A leucine on a loop stood out at the binding site of the target, 2-amino-4-hydroxy-6-hydroxymethyldihydropteridine pyrophosphokinase from Bacteroidota. The starting design, an 89-residue minibinder with three helices, rested its first and third helices against that leucine, while its second ran along a mixed hydrophobic and charged surface.

Target sequence: MKINQVYLGLGSNLGNRQENLNMARLQISQNVGSIIAQSAIYETAAWGLKEQNDFLNQVICVSTKLQPLEVLAAVLAVELAMGRKRDLKWGARLIDIDVLYYNNEIIQLPELVVPHPFIQERRFVLAPLAEIAGALLHPQLQLSNAQLLEVCADTSEVRKKQ

Starting binder: SAEELKRRAIELMDELDEVSDEFVDRFADAAGTPLGLAFLFTRKMARYAVQALEASDPRDARAFRAKLRELRRLIDRLREILEELEAEQ

This is the structural model for those sequences.
């Protein structure tokens, strides 16, 4: 019986963002696997081409028996279920759940690229990731998440929420 | 112009949200079917394309337009899947 370690990035900038993260973690624990580590929640100013609310972001580590595409399908189902529950305009993006790492594997499929292609470019991913998996090596870049955070070109302010 | 490219990106981001909400509103029960899964996978790739645009400088017009074309392509495929789902009703 093989147990896999999967790192998931969670993000929400719509509605009750804290409640959305809490519900996402609950749904993940029921549909993907046991949460064995979770970062603090970080707040990042909305940066992009249009005005948006600030994001709350979190990284969690999940212990699962699911294969990579099964993890993807399960997290997409969680995103969908949460969108249906809210009846809000743009409810489909109430929560974003991204697969960051699957074990130490490199996966390049039309549906799934692991490690997530933007890990090294996003401080809002790296800060929480470095908190709970700072020593974990990115299998392609051969740098730890702590090292990736130190050299990250993204200067966006990321504030740990307390 | 960079301002024109930014406006086009915002329009595509809004279109992605509209297509996504249509799936949620009308076809959520089909999510476990092959077409439903294809929609969800394609939508996730479109969200990644949005993230790439949000990290980009529209003054680098050539690179920015390439990302717009990728997002356009993905949204077009999402609409095609919605048409197929509607035909199955």
């Amino acid at each position: 019986m093989k147990i896999n370690q999967v790192y998931l990035g969670l993000g929400s900038n719509l509605g009750n963002r804290q409640e959305n993260l809490n519900m996402a973690r609950l749904q993940i624990s029921q549909n993907v696997g046991s949460i064995i580590a979770q970062s603090a929640i970080y707040e990042t100013a909305a940066w992009g081409l249009k005005e948006q609310n600030d994001f709350l972001n979190q990284v969690i580590c999940v212990s699962t028996k699911l294969q990579p595409l099964e993890v993807l399908a399960a997290v997409l189902a969680v995103e969908l279920a949460m969108g249906r529950k809210r009846d809000l305009k743009w409810g489909a993006r109430l929560i974003d759940i991204d697969v960051l790492y699957y074990n130490n594997e490199i996966i390049q499929l039309p549906e799934l690229v692991v490690p997530h292609p933007f890990i090294q470019e996003r401080r809002f991913v790296l800060a929480p990731l470095a908190e709970i998996a700072g020593a974990l090596l990115h299998p392609q870049l051969q740098l730890s998440n702590a090292q990736l955070l130190e050299v990250c070109a993204d200067t966006s302010e990321v504030r740990k929420k307390q | 112009s960079a301002e024109e490219l930014k406006r086009r990106a915002i329009e595509l981001m809004d279109e992605l949200d509209e297509v996504s909400d249509e799936f949620v509103d009308r076809f959520a029960d089909a999510a476990g079917t092959p077409l439903g899964l294809a929609f969800l996978f394609t939508r996730k790739m479109a969200r990644y394309a949005v993230q790439a645009l949000e990290a980009s400088d529209p003054r680098d017009a050539r690179a920015f337009r390439a990302k717009l074309r990728e997002l356009r392509r993905l949204i077009d495929r999402l609409r095609e899947i919605l048409e197929e789902l509607e035909a199955e009703q």

All structures and outcomes here were computed by modelling the interface, and none was measured. Each variant made one or two replacements in the binder and was compared with the baseline, the best design up to that point.

## Variant 1: D17E

D17, in the binder's first helix, lay against target W90 and formed a salt bridge with target R93. Predicted binding was reduced. E17 only grazed target K50, and the binder shifted. The charge was conserved, so the longer side chain may have fitted this arrangement less well.

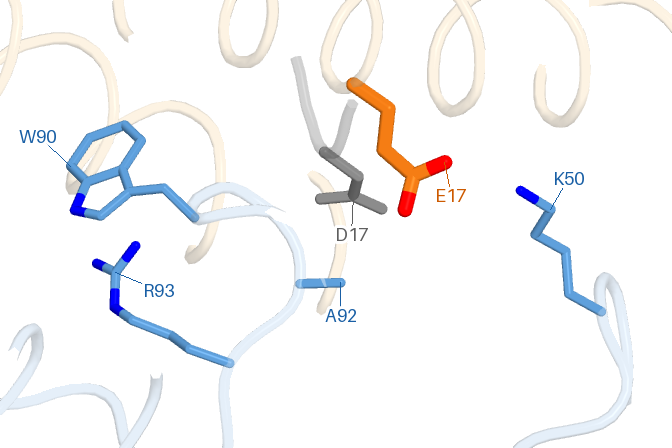
D17E near target K50, W90 and R93, with the old side chain gray, the new one orange and target residues blue. In every panel, a dashed line is a polar contact in that particular model; the text goes by what most predictions agree on, which may be fewer bonds.

## Variant 2: R43F

R43, in the second helix, paired with target E79 and hydrogen-bonded to the backbone of target A92. The replacement brought a large predicted loss. F43 barely reached target L76 and E79. Its ring could supply neither polar interaction, which probably explained the cost.

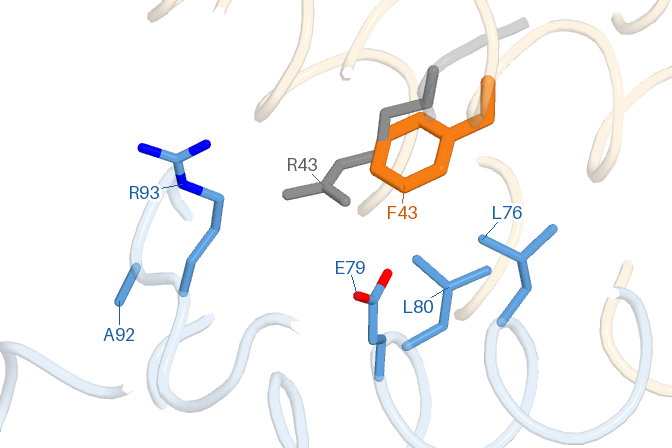
R43F near target L76, E79 and A92.

## Variant 3: V24I+Y48I

V24, in the first helix, touched target L80, R84 and A92, while Y48, in the second, leaned on target H116. Predicted binding was essentially unchanged. I24 traded target L80 for G83, and I48 only brushed target F118. Either both replacements were tolerated or their effects cancelled.

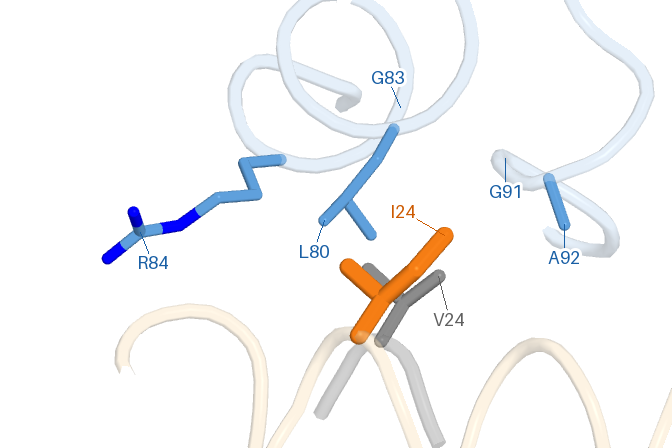
V24I near target L80, G83, R84 and A92.

## Variant 4: A55L

A55, in the second helix, scarcely touched target R122. This variant gave a predicted gain and became the baseline. L55 settled against target W47, F118 and E121. The larger hydrophobic side chain likely covered aromatic surface that alanine was too short to reach.

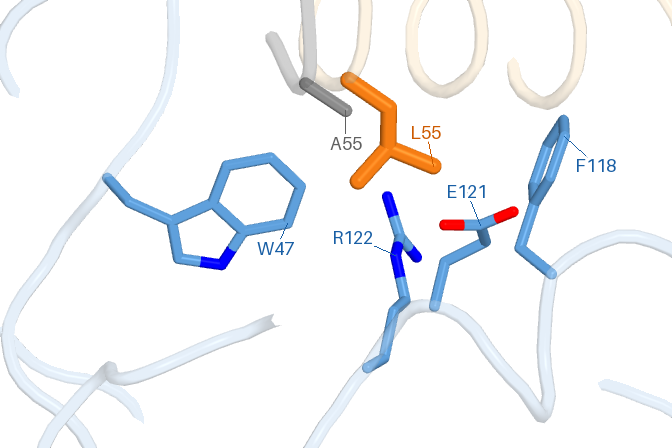
A55L near target W47, F118, E121 and R122.

## Variant 5: A31L

A31, in the first helix, made marginal contact with target L80. Predicted binding fell sharply. L31 found no stable partner, the binder moved, and its D29 lost a salt bridge to target R84. A small residue near a hydrophobic surface apparently did not guarantee room for a bigger one.

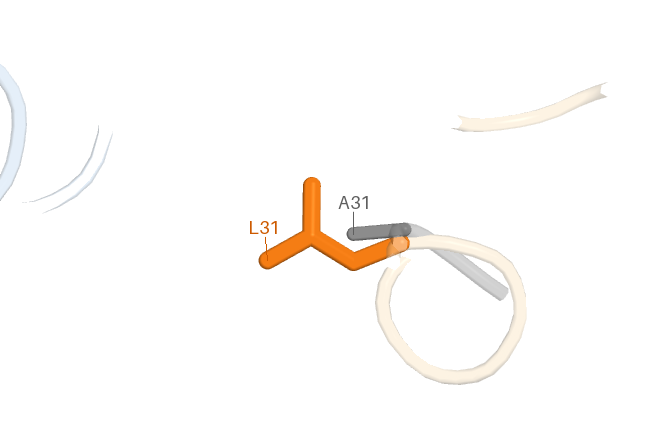
A31L, with the old binder overlaid on the new pose and no target residue near enough to draw.

## Variant 6: L37H

L37, in the second helix, lightly touched target A73. A large predicted loss followed. H37 lay against target E111 in an altered pose, and the binder's salt bridges from D17 to target K50 and from D29 to target R84 disappeared. The ring may have fitted poorly where leucine sat.

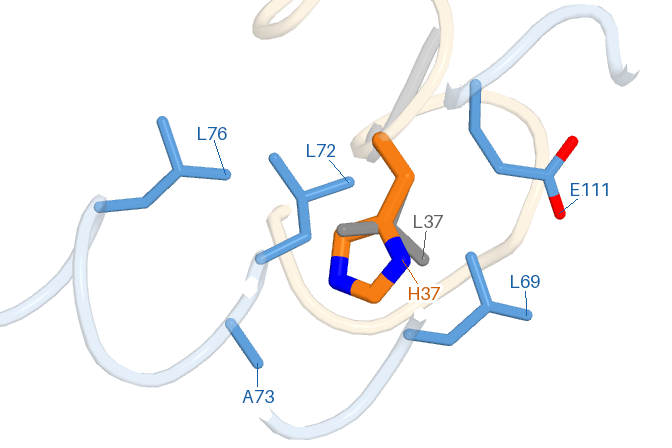
L37H near target A73 and E111, with the old binder overlaid on the new pose.

## Variant 7: I10T+S20R

In the first helix, I10 rested on target L49 and K50, while S20 had no lasting contact. Predicted binding was greatly reduced. The binder shifted, T10 kept only target K50, and R20 found no partner. Lost hydrophobic cover on L49 was a plausible cause, but the two replacements could not be separated.

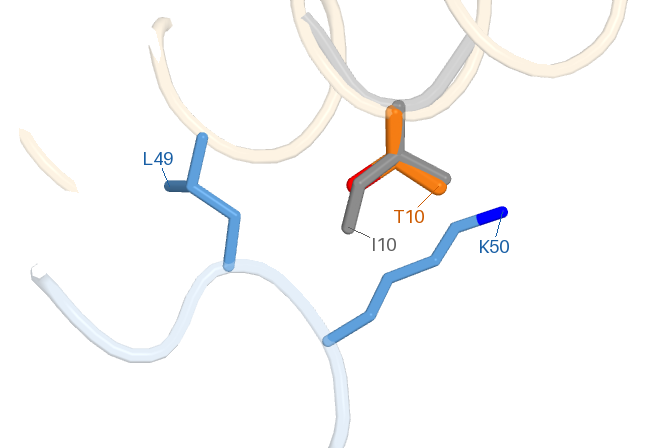
I10T near target L49 and K50, with the old binder overlaid on the new pose.

## Variant 8: E54R

E54, in the second helix, lay along target W47, G48 and L49 and hydrogen-bonded to the L49 backbone. The variant suffered a large predicted loss. R54 touched target A46 and F55 and hydrogen-bonded to target W47, while the binder's K6 and M13 left L49. The new contacts seemed not to make up for the displaced pose.

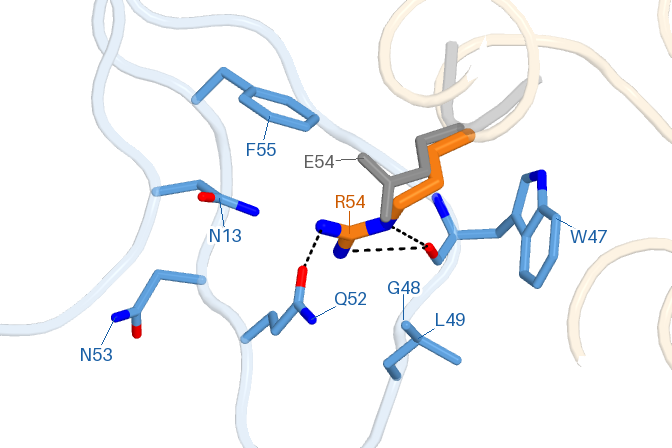
E54R near target W47, G48, L49 and F55, with the old binder overlaid on the new pose.

## Variant 9: E54T

Threonine next replaced the same glutamate beside the target's W47 to L49 stretch. Predicted binding dropped steeply. The pose changed, leaving T54 with only a backbone hydrogen bond to target W47. Since a short neutral residue and a long positive one both fared badly, glutamate's shape and polarity probably suited this loop.

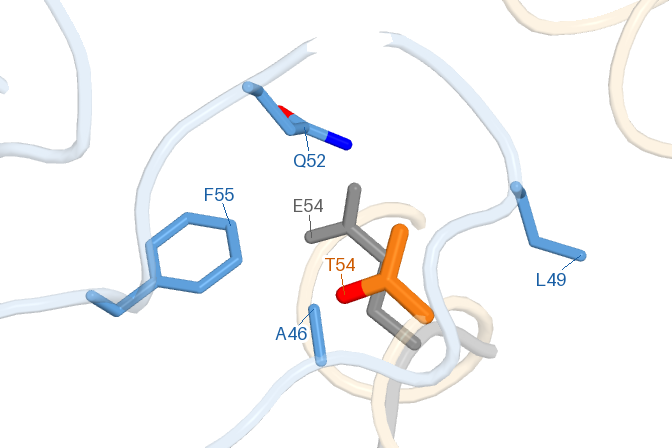
E54T near target A46, L49 and F55, with the old binder overlaid on the new pose.

## Variant 10: Q51K

Q51, in the second helix, contacted target F118 and R122, hydrogen-bonding to the latter. The result was a large predicted loss. In a shifted pose, K51 met target F55, F124 and N57 instead. Lysine's side chain cannot accept a hydrogen bond, and its charge may have been unwelcome beside R122.

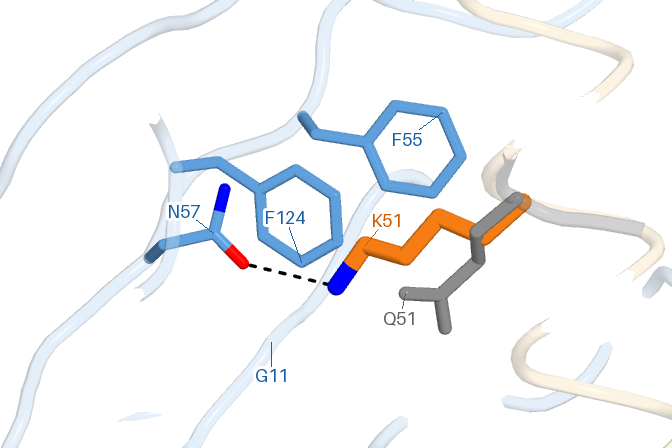
Q51K near target F55, N57 and F124, with the old binder overlaid on the new pose.

## Variant 11: S20G

S20, in the first helix, had no consistent target partner. Predicted binding stayed about level, and the baseline was kept. G20 only skimmed target A92, suggesting that the serine side chain had contributed little.

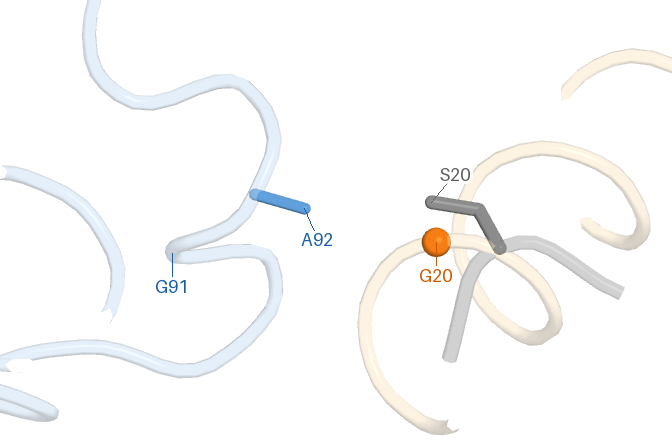
S20G near target G91 and A92.

## Variant 12: L37F

L37 was replaced again at its faint contact with target A73. Predicted binding was much reduced. F37 pressed on A73, but the binder's F41 lost that contact and its E54 loosened from the target loop. As with histidine, a ring seemed a poor fit, although the contacts did not fully explain so large a loss.

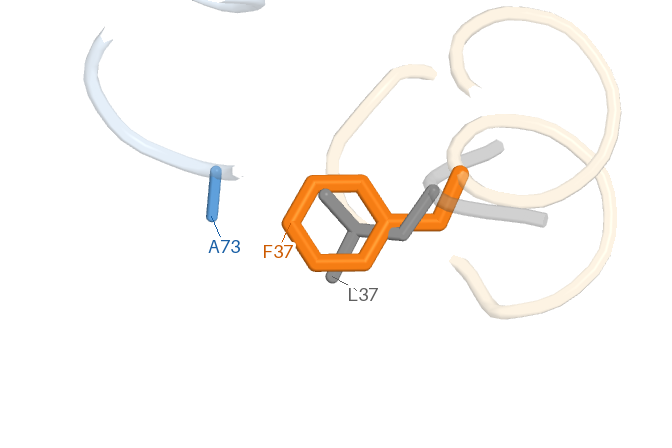
L37F beside target A73.

## Variant 13: M13Q+S20Y

In the first helix, M13 touched target L49 and K50, and S20 still lacked a partner. Predicted binding improved, and both replacements were carried forward. Q13 kept L49, Y20 lay on target A92, and the binder's D21 regained a hydrogen bond to the A92 backbone. The tyrosine may have added useful packing, but neither replacement was tested alone.

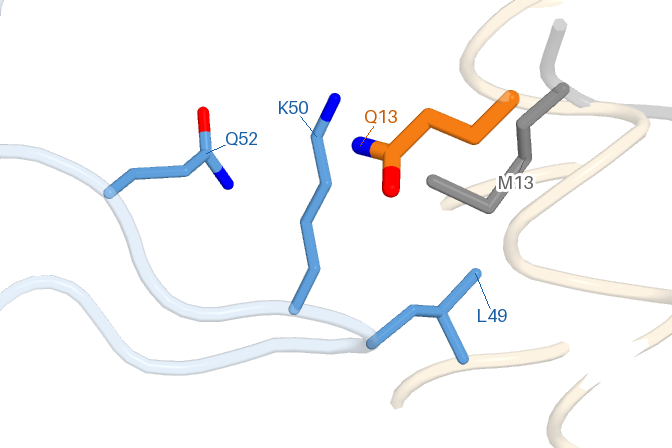
M13Q near target L49, K50 and Q52.

## Variant 14: A28L+Y48A

A28, in the first helix, sat against target L80 and R84, and Y48, in the second, covered target H116 and P117. Together the replacements produced a large predicted loss. The binder moved, with L28 keeping only L80 and A48 meeting target F118 and R122. Crowding at 28 or lost bulk at 48 could have been responsible, though isoleucine at 48 had been tolerated alongside V24I.

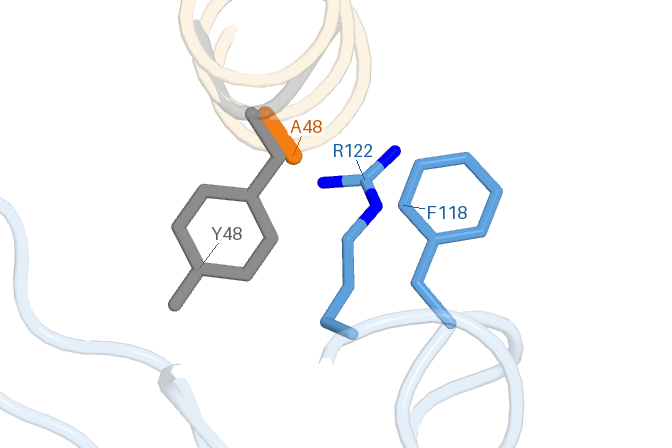
Y48A near target F118 and R122, with the old binder overlaid on the new pose.

## Variant 15: D17N+L40T

D17 formed a salt bridge with target R93, and L40, in the second helix, rested on target L76. Predicted binding declined markedly. In a changed pose, N17 hydrogen-bonded to the backbone of target W90 and touched G91, while T40 contacted target L72 and L76. Removing the charge, making a hydrophobic contact more polar, or both may have been to blame.

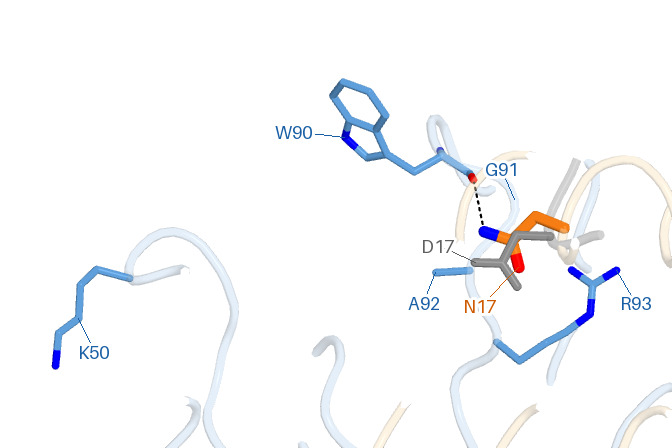
D17N near target W90, G91 and R93.

## Variant 16: D29G+A52V

D29, in the first helix, paired with target R84, while A52, in the second, touched target F118. This pair incurred a large predicted loss. The binder shifted, G29 had no partner, and V52 lay against target R122. The missing salt bridge, glycine's flexibility and valine's bulk were all possible causes.

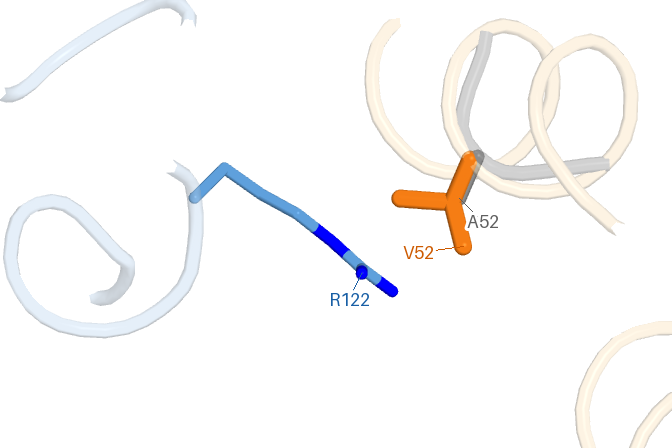
A52V beside target R122, with the old binder overlaid on the new pose.

## Variant 17: D17E

The first replacement was repeated on the current baseline, where D17 paired with target R93. This time predicted binding was about the same, and the baseline stood. E17 preserved the salt bridge it had lost in variant 1. Whether glutamate fitted apparently depended on the surrounding binder residues.

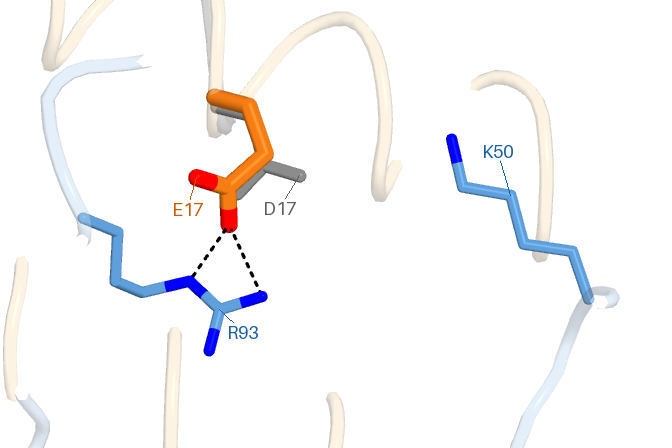
D17E near target K50 and R93.

## Variant 18: K44Y

K44, in the second helix, touched target L76, formed salt bridges with target E79 and D98, and hydrogen-bonded to the backbone of target I97. A predicted gain made this variant the new baseline. Y44 lay against target L72, L76 and D98 and hydrogen-bonded to the V99 backbone, while the binder's R47 took over the links to E79 and I97. Tyrosine probably added hydrophobic packing while its neighbor satisfied the acidic patch.

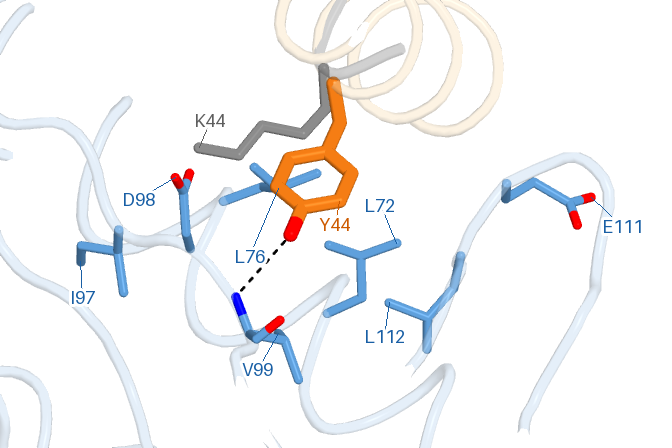
K44Y near target L72, L76, D98 and V99.

## What the predictions favored

The best design carried M13Q+S20Y+K44Y+A55L. Its predicted binding was greatly improved over the start, and its interface was modelled with confidence.

Final binder: SAEELKRRAIELQDELDEVYDEFVDRFADAAGTPLGLAFLFTRYMARYAVQALELSDPRDARAFRAKLRELRRLIDRLREILEELEAEQ

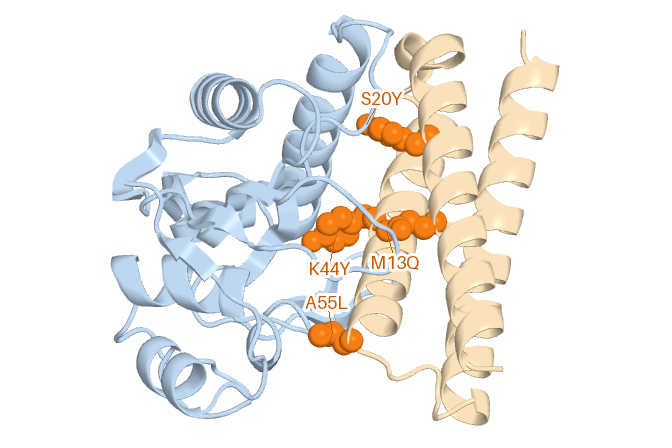
The final complex, with the target pale blue, the binder pale orange and the replaced side chains as orange spheres.

Along the binder's second helix, the predictions favored hydrophobic side chains over target L72 and L76, supplied by L40, F41 and Y44, with the tyrosine also reaching the target backbone. They favored leucine at 55 against target F118, arginines at 43 and 47 facing the acidic patch of target E79, D96 and D98, a neutral amide at 51, and glutamate at 54 beside target L49.

Along the first helix, the favored design placed I10 on target L49, Y20 on target A92, and F23, V24 and A28 on target L80. Its acidic D14, D17, D25 and D29 faced the target's basic K50, R93, R86 and R84, though several of these positions were tested only in pairs or not at all.

The predictions argued against leucine at 31, rings at 37, phenylalanine at 43, lysine at 51, and arginine or threonine at 54. Most variants with a large predicted loss also moved the binder, so this target appeared to favor added packing that preserved the pose and kept its charged residues paired.